Our starting design is an antibody Fv set against a DUF4192 family protein from Mycobacteriaceae. Its heavy (HC) and light (LC) chains are each numbered sequentially, and residues without a chain label belong to the target.

The target sequence: MRSAELAVALGHQAADREIAHRADSVGCSRQDVENALAAAARVADGQSLSDTELARLGCALGDARVRDMLYALAVGENAGAAESLWALLARVLPEPWRVEALVLLAFSAYARGDGPLAGVSLQAALCCEPGHRMAGMLDTALQSGLRPEHIRDIAVTGYQRAEQLGIRLPPRRAFGQRAG

The starting design: VH: QVQLQQSDAELVKPGASVKISCKASGYTFTNSYIHWAKQKPEQGLEWIGYINPKDGKTKYNEKFKGKATLTADKSSSTAYMQLNSLTSEDSAVYFCKRWPSGHWGQGTTLTVSS VL: DIQMTQSPASLSVSVGETVTITCRASENIDDALAWYQQKQGKSPQLLVYAATLLVDGVPSRFSGSGSGTQYSLKINSLQSEDFGSYYCQHEDATQLTFGGGTRLEIK

Predicted complex (target, then binder):
Amino acid sequence: MRSAELAVALGHQAADREIAHRADSVGCSRQDVENALAAAARVADGQSLSDTELARLGCALGDARVRDMLYALAVGENAGAAESLWALLARVLPEPWRVEALVLLAFSAYARGDGPLAGVSLQAALCCEPGHRMAGMLDTALQSGLRPEHIRDIAVTGYQRAEQLGIRLPPRRAFGQRAG
Amino acid sequence: QVQLQQSDAELVKPGASVKISCKASGYTFTNSYIHWAKQKPEQGLEWIGYINPKDGKTKYNEKFKGKATLTADKSSSTAYMQLNSLTSEDSAVYFCKRWPSGHWGQGTTLTVSS
Amino acid sequence: DIQMTQSPASLSVSVGETVTITCRASENIDDALAWYQQKQGKSPQLLVYAATLLVDGVPSRFSGSGSGTQYSLKINSLQSEDFGSYYCQHEDATQLTFGGGTRLEIK
């Protein structure tokens, strides 16, 4: 039901996005990040998202520049809301779009030290796309015992990208011995 | 704990064929690619190709097309590399490697001798 | 196809010295670079992935750096167990490209 209908919406959104990006690539990236932040807040408040909104978010996840900034949300003040959005998108988006949501979820879970959720999310992503580069890096990190702080360091680079584009992300939060 | 266990060393005659196995454990076999590499004594590593065990798709280094054939058996979690028309230039250690991550098999020494 | 040029091909050094091995890619590889150590008769062992991330248990005297087309592995205060061969490798899911290797020997 929703998967097939959403796949149609994703196709329409991809076409619209191509046109908009030709006119103003930076403005589209800013809008994508702002849309994700707003959607995360709405989901955290228990609101649902329309198929059009889900499709717009799904297409935005395919943009590497946008993704860099979305990974950064794992170390910001709204990390929990962002993670809930990734979990929602991972449930509702069809393949191949859901792979990016699964990787964002895994990244966010890893950054806060939840190895089991990171592992399950990565298994699902790699099942669909064994060649996914970020999923591959995160899988190597899990198998190699990489401490979460190094994942958080990677997330920080997204703040530099946001600054270069004039995009404001939620303030970074402090990570202590006990996460709050 | 990802492990790749390769078959034992082989001593074969020129013109023969050999099939080297790589048994995977510690992960979902169909979620990763298996790559193969060749290393002659005191020399560097040379990529042969990979297989996606999920659907059997392969890609080969041009140097090894016709020489190597990669297959996988999902039910046994085992990848195979067959080497045909062996010559002394095929004498080397052959490794399987999981992608993603840096896990390698222990290597299989192939000696082609008349 | 991406080519990986590794230097030096060999290096004769003493315990306690600092060593830098370099790897140049023919095009931008976006930090998709691994470093391996290989002891004679053994399989390669991953030291560094994603250009800078150390495998758990690898001594902190090892570090990876670089970006774009230029990458380095640095070994501070060499220990006797560090002698052997080192390889950089461009990690792409559909093709592995290795540097020519660096043989690190006792002076």

Every structure and outcome here is computed, and nothing has been measured.

The Fv sits across helices and the loops beside them. At one end, HC N31 and HC K54 hydrogen-bond to the backbone of Q123 and C127. HC Y33 and HC W99 cover the loop at P130 and G131, while LC D30 pairs with R133. In the middle, HC R98, HC P100 and HC S101 meet the helix bearing D139 and T140. Beyond them, LC Y49 and CDR-L2 cover the stretch out to L146.

Each trial modifies the best design so far, which we'll call the working design.

## Trial 1: HC 100 and LC 56

We begin with HC P100->V and LC D56->E. The CDR-H3 proline rests on G136 and D139, and the CDR-L2 aspartate touches G145 and makes a backbone hydrogen bond with S144. As far as predicted binding goes, the pair is detrimental.

Valine keeps the proline's contacts, but glutamate only leans on S144. Elsewhere some packing shifts, and LC D30 loses its salt bridge to R133. The lost polar contacts may explain the decline.

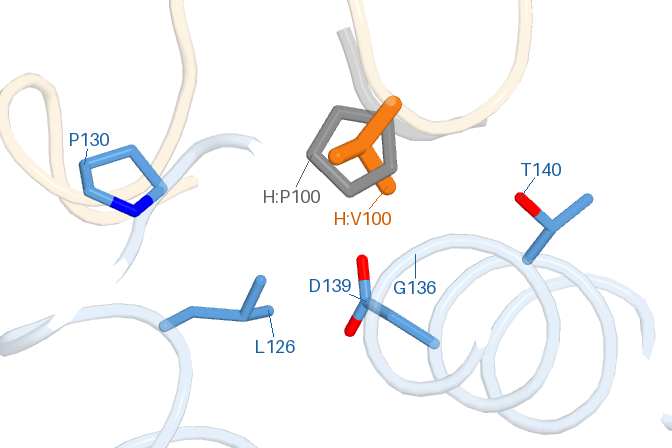
HC P100->V near G136 and D139, with the old side chain gray, the new one orange and target residues blue. In every panel, a dashed line is a polar contact in that particular model; the text counts only contacts that most of the models share.

## Trial 2: HC 98 and HC 100

HC R98->Q replaces the arginine that forms a salt bridge with D139, and HC P100->F replaces the proline lying on G136 and D139. Our predicted annotation: strongly affinity-reducing.

The pose shifts. Glutamine finds no steady partner, phenylalanine lands on M137 and T140, and HC S101 loses its hydrogen bond. Both the missing charge and the added bulk could unseat CDR-H3.

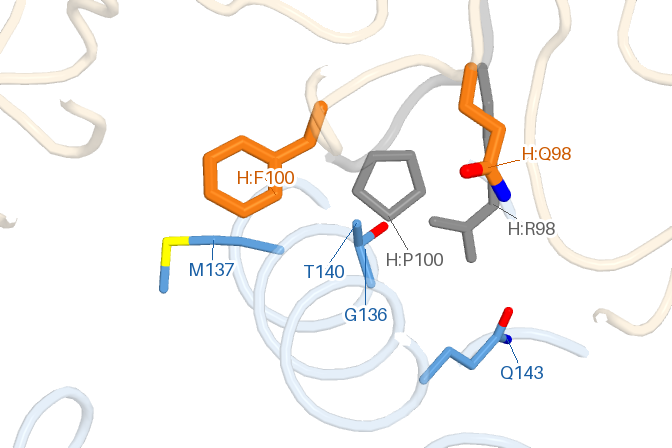
HC P100->F and HC R98->Q near G136, M137, T140 and Q143, with the old binder laid onto the new pose.

## Trial 3: HC 32 and LC 30

Next come HC S32->F, where serine grazes P130, and LC D30->I, where aspartate holds R133 by a salt bridge and a backbone hydrogen bond. Checked in silico, this looks like a major downgrade.

No reliable pose emerges, so we have no new contacts to inspect. Isoleucine cannot pair with arginine's charge, and phenylalanine may crowd CDR-H1.

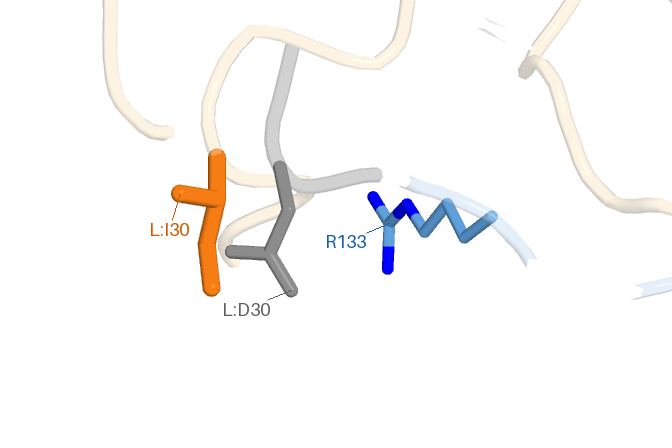
LC D30->I beside R133.

## Trial 4: HC 54 and HC 98

HC K54->F changes the CDR-H2 lysine bonded to the backbone of C127, and HC R98->N changes the partner of D139. With these substitutions, the model suggests, the binder may well bind much less avidly.

The complex cannot be placed with confidence. Plausibly two anchors go together, since phenylalanine's side chain donates no hydrogen bond and asparagine is short and uncharged.

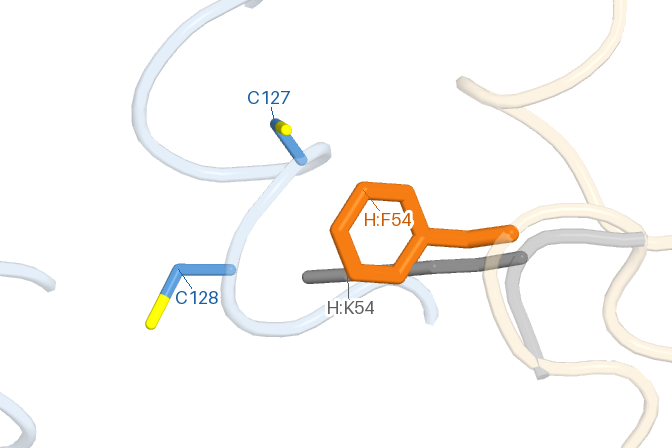
HC K54->F near C127 and C128.

## Trial 5: HC 31 and HC 54

Now take HC N31->Y and HC K54->P. The asparagine bonds to the backbone of Q123 and lies against L126 and C127, while the lysine bonds to C127. For predicted binding, this is highly detrimental.

The pose is uncertain. Tyrosine probably cannot reproduce asparagine's short reach to the backbone, and proline has no donor to offer.

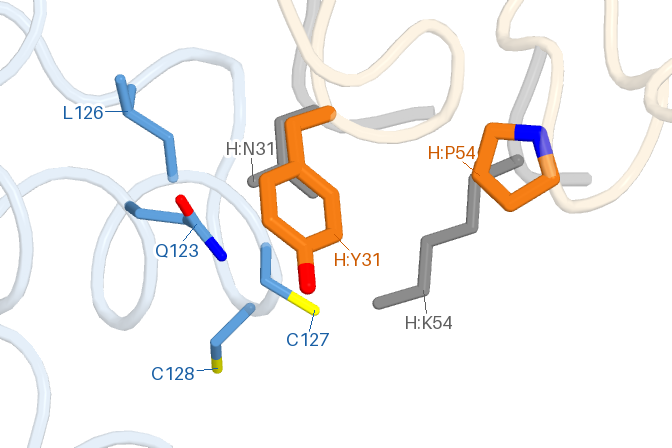
HC N31->Y and HC K54->P near Q123, L126, C127 and C128.

## Trial 6: HC 32 and LC 54

HC S32->N alters the serine at the edge of P130, and LC L54->I alters a CDR-L2 leucine with no steady target contact. The computed annotation is affinity-reducing.

Asparagine brushes L126 and P130, and isoleucine brushes L146. Meanwhile HC Y33 leaves G131, and HC S101 loses its hydrogen bond to T140. The cost seems indirect, through disturbed contacts elsewhere.

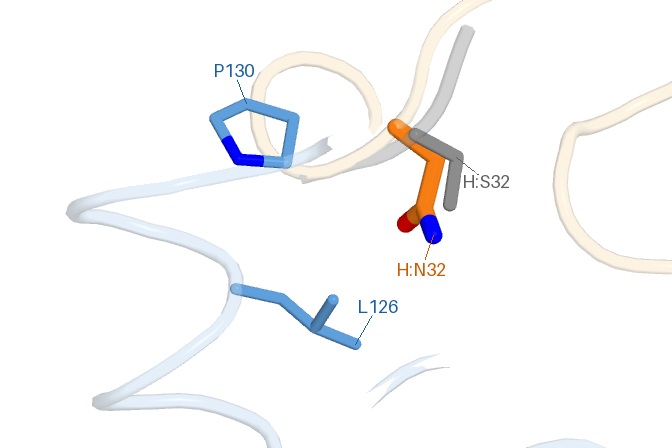
HC S32->N near L126 and P130.

## Trial 7: HC 31 and HC 98

Here we have HC N31->L, at the hydrogen bond to Q123, and HC R98->Y, at the salt bridge to D139. In silico, it looks like a steep downgrade.

The model settles on no dependable pose. Leucine is about asparagine's size but lacks its amide, and tyrosine lacks arginine's charge, so both interactions are presumably forfeited.

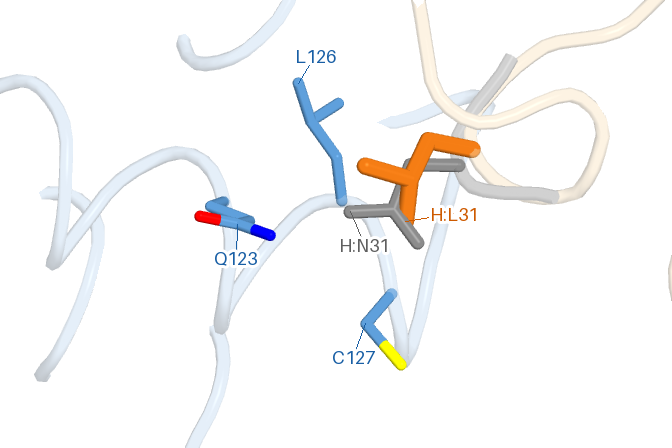
HC N31->L near Q123, L126 and C127.

## Trial 8: HC 31 and LC 32

HC N31->W replaces the asparagine that sits on Q123, L126 and C127, and LC A32->Q replaces an alanine just touching R133. With this pair, the binder is expected to bind less avidly.

Tryptophan packs against Q123 and C127, and glutamine against R133, but the hydrogen bond to Q123 and the contact with L126 are gone. A large ring evidently can fit here, though the new packing apparently fails to repay the loss.

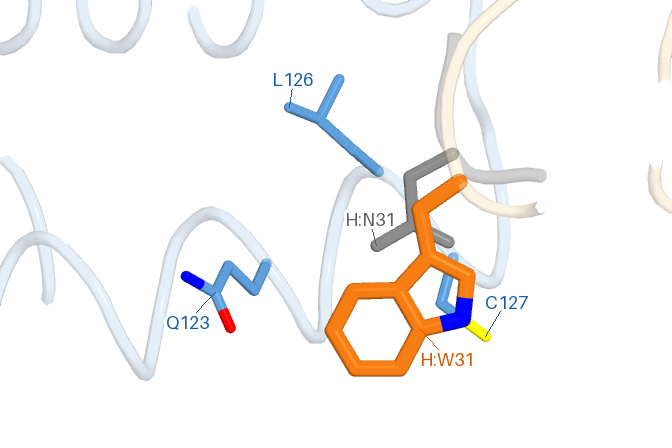
HC N31->W near Q123, L126 and C127.

## Trial 9: HC 32 and HC 101

Consider HC S32->E, beside P130, with HC S101->I, where serine rests on T140 and bonds to it through the backbone. In terms of modelled binding, the combination is severely detrimental.

We get no trustworthy pose. Isoleucine could keep a backbone bond in principle, but its branched bulk may push CDR-H3 off the helix. Glutamate also brings a charge with no obvious partner.

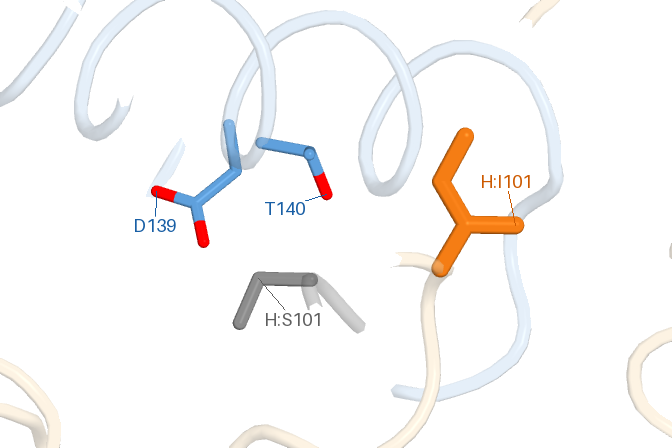
HC S101->I near D139 and T140.

## Trial 10: HC 33 and LC 31

HC Y33->N exchanges the ring covering P130 and G131, and LC D31->G exchanges an aspartate at the fringe of R133. The prediction reads sharply affinity-reducing.

No convincing placement is found. Proline and glycine offer a surface well suited to an aromatic face, which asparagine lacks. Glycine in CDR-L1 may also loosen that loop.

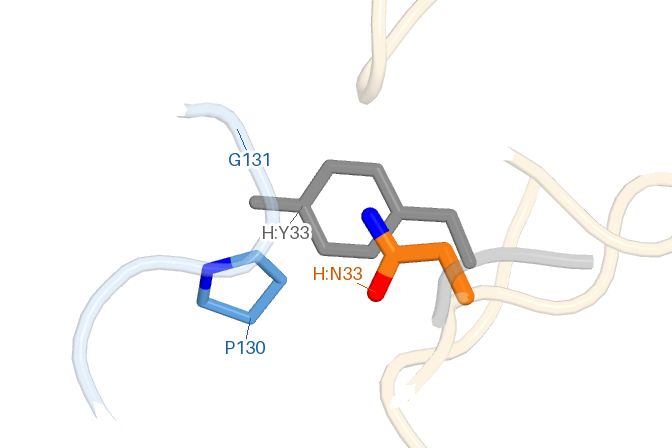
HC Y33->N near P130 and G131.

## Trial 11: HC 32 and HC 103

HC S32->T and HC H103->Q both concern marginal contacts, with P130 and Q143 respectively. Checked computationally, this looks like a downgrade.

The new residues skim the same partners, yet HC S101 loses its hydrogen bond to T140. That may be the cost, though the contacts don't show how it arises.

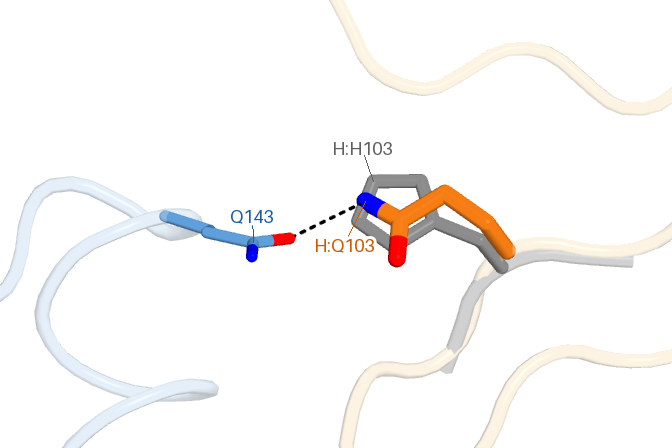
HC H103->Q beside Q143.

## Trial 12: HC 31 and LC 53

HC N31->D changes the residue bonded to the backbone of Q123, and LC L53->R changes a leucine resting on L146. The binder is now predicted to bind far less avidly.

Its position becomes uncertain. Aspartate keeps asparagine's shape but cannot donate a side-chain hydrogen bond, and arginine puts a charge against a hydrophobic residue. Either could be responsible.

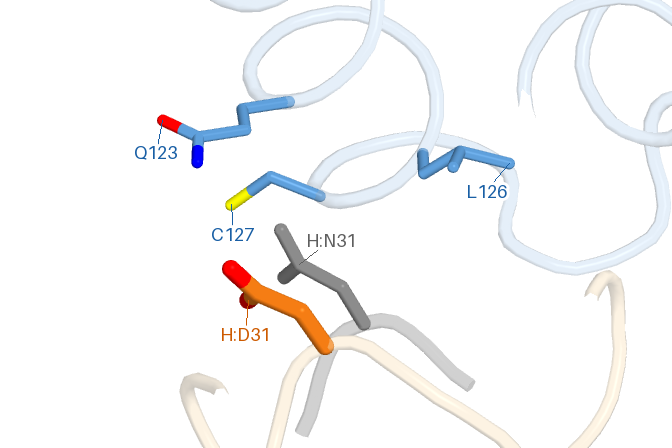
HC N31->D near Q123, L126 and C127, with the variant laid onto the earlier design's pose.

## Trial 13: HC 33 and LC 49

HC Y33->F and LC Y49->F each remove a hydroxyl. The first tyrosine covers P130 and G131, and the second, a framework residue, lies on T140 and A141. As far as predicted binding goes, the pair is beneficial, and it becomes the working design.

HC F33 keeps its partners, while LC F49 extends its contacts to M137 and L146, although HC W99 slips off P130. A wholly nonpolar ring probably suits that hydrophobic patch, but we cannot divide the credit between the substitutions.

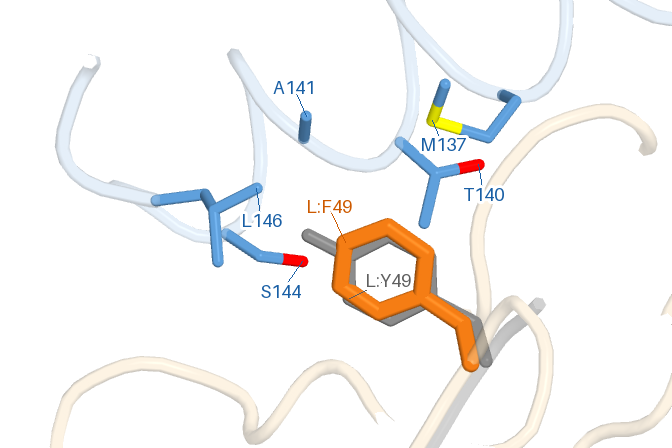
LC Y49->F among M137, T140, A141, S144 and L146.

## Trial 14: HC 54 and LC 56

With both phenylalanines in place, we try HC K54->R and LC D56->P. Lysine bonds to the backbone of C127, while aspartate touches G145 and shares a backbone hydrogen bond with S144. The predicted annotation is affinity-enhancing, so both substitutions join the working design.

Arginine keeps the bond to C127 and also packs against it. Proline gives up its position's backbone bond but nestles against S144, G145 and L146, as LC L53 and LC V55 lose some packing. The closer fit at these two ends plausibly outweighs the losses.

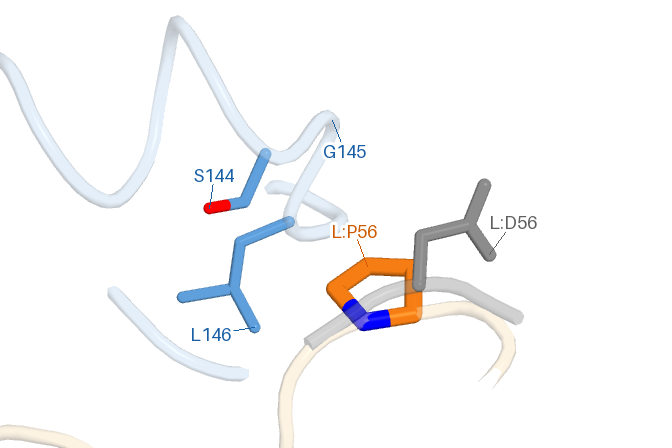
LC D56->P near S144, G145 and L146.

## Trial 15: HC 98 and LC 56

HC R98->M replaces the salt-bridge partner of D139, and LC P56->A replaces the proline lying along S144 to L146. In silico, this looks like a step down.

Methionine makes no lasting contact, and HC S101 stops packing on T140, though HC Y27 now hydrogen-bonds to D139. Alanine restores the backbone bond with S144, and LC L53 returns to L146. These gains apparently cannot replace the salt bridge and the proline's packing.

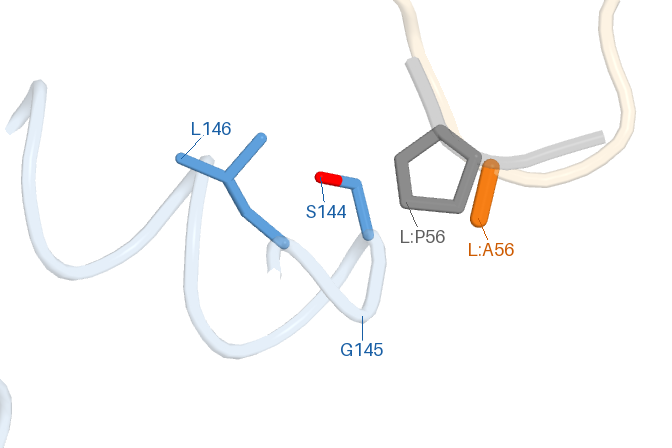
LC P56->A near S144, G145 and L146.

## Trial 16: LC 54 and LC 55

LC L54->Y and LC V55->D alter neighbours that only lightly touch L146 and S144. With them, the binder is expected to bind much less avidly.

No credible pose is obtained. Such faint contacts hardly explain this, but the original hydrophobic residues may help hold CDR-L2 in shape.

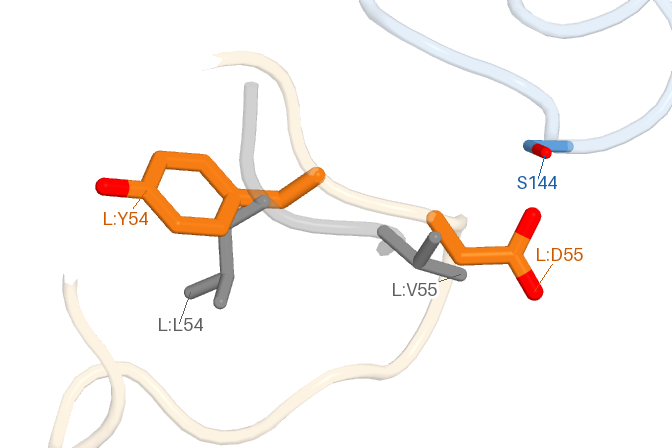
LC V55->D and LC L54->Y near S144, with the variant laid onto the earlier design's pose.

## Trial 17: HC 33 and HC 54

HC F33->K replaces the ring on P130 and G131, and HC R54->S replaces the arginine that bonds to and packs against C127. For computed binding, the pair is detrimental.

Lysine only grazes P130, serine has no steady partner, and HC N31 loses touch with L126. Lysine likely lacks the flat face for this loop, and serine the reach for C127.

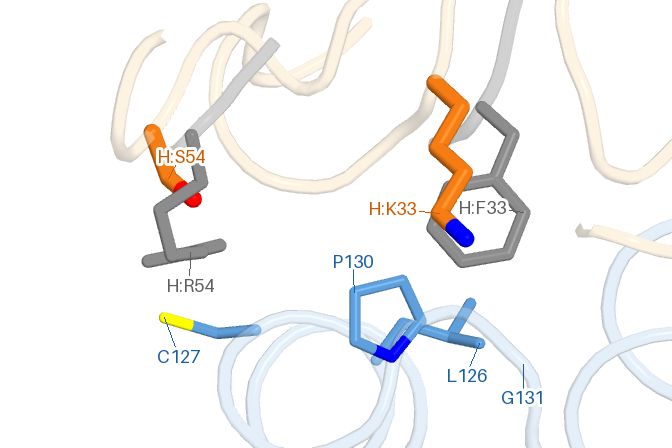
HC F33->K and HC R54->S near L126, C127, P130 and G131.

## The final design

The best design is the one from trial 14, carrying HC Y33->F, HC K54->R, LC Y49->F and LC D56->P. It is predicted to bind far better than the start, with a confidently modelled interface.

Its sequence: VH: QVQLQQSDAELVKPGASVKISCKASGYTFTNSFIHWAKQKPEQGLEWIGYINPRDGKTKYNEKFKGKATLTADKSSSTAYMQLNSLTSEDSAVYFCKRWPSGHWGQGTTLTVSS VL: DIQMTQSPASLSVSVGETVTITCRASENIDDALAWYQQKQGKSPQLLVFAATLLVPGVPSRFSGSGSGTQYSLKINSLQSEDFGSYYCQHEDATQLTFGGGTRLEIK

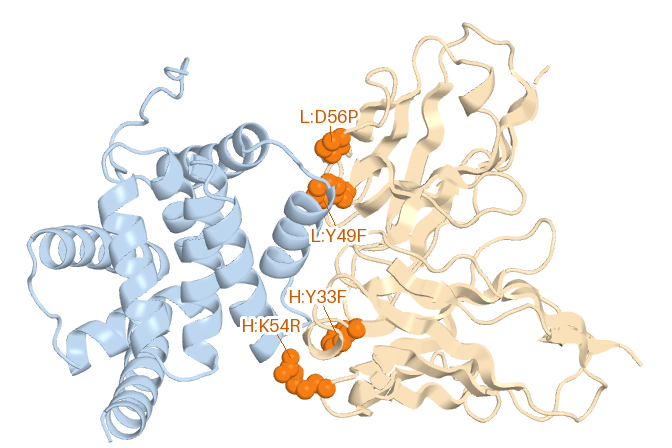
The whole final complex, with the target pale blue, the binder pale orange and side chains that differ from the start as orange spheres.

So what does this target want? Every trial pairs two substitutions, so preferences at single positions remain inferences. The predictions favor hydrogen-bond donors facing the backbone at Q123 and C127: asparagine at HC 31 and a long basic residue, best seen with arginine, at HC 54. For D139 they favor arginine at HC 98, with compact HC P100 and HC S101 lying against the same helix.

Between and beyond those anchors, they favor nonpolar rings: phenylalanine at HC 33 over P130 and G131, phenylalanine at LC 49 over M137, T140 and A141, and proline at LC 56 along S144 to L146.

They argue against giving up the polar anchors, removing the aromatic ring at HC 33, enlarging HC S32 or the small CDR-H3 residues, and putting charge into the hydrophobic stretch from LC 53 to LC 55.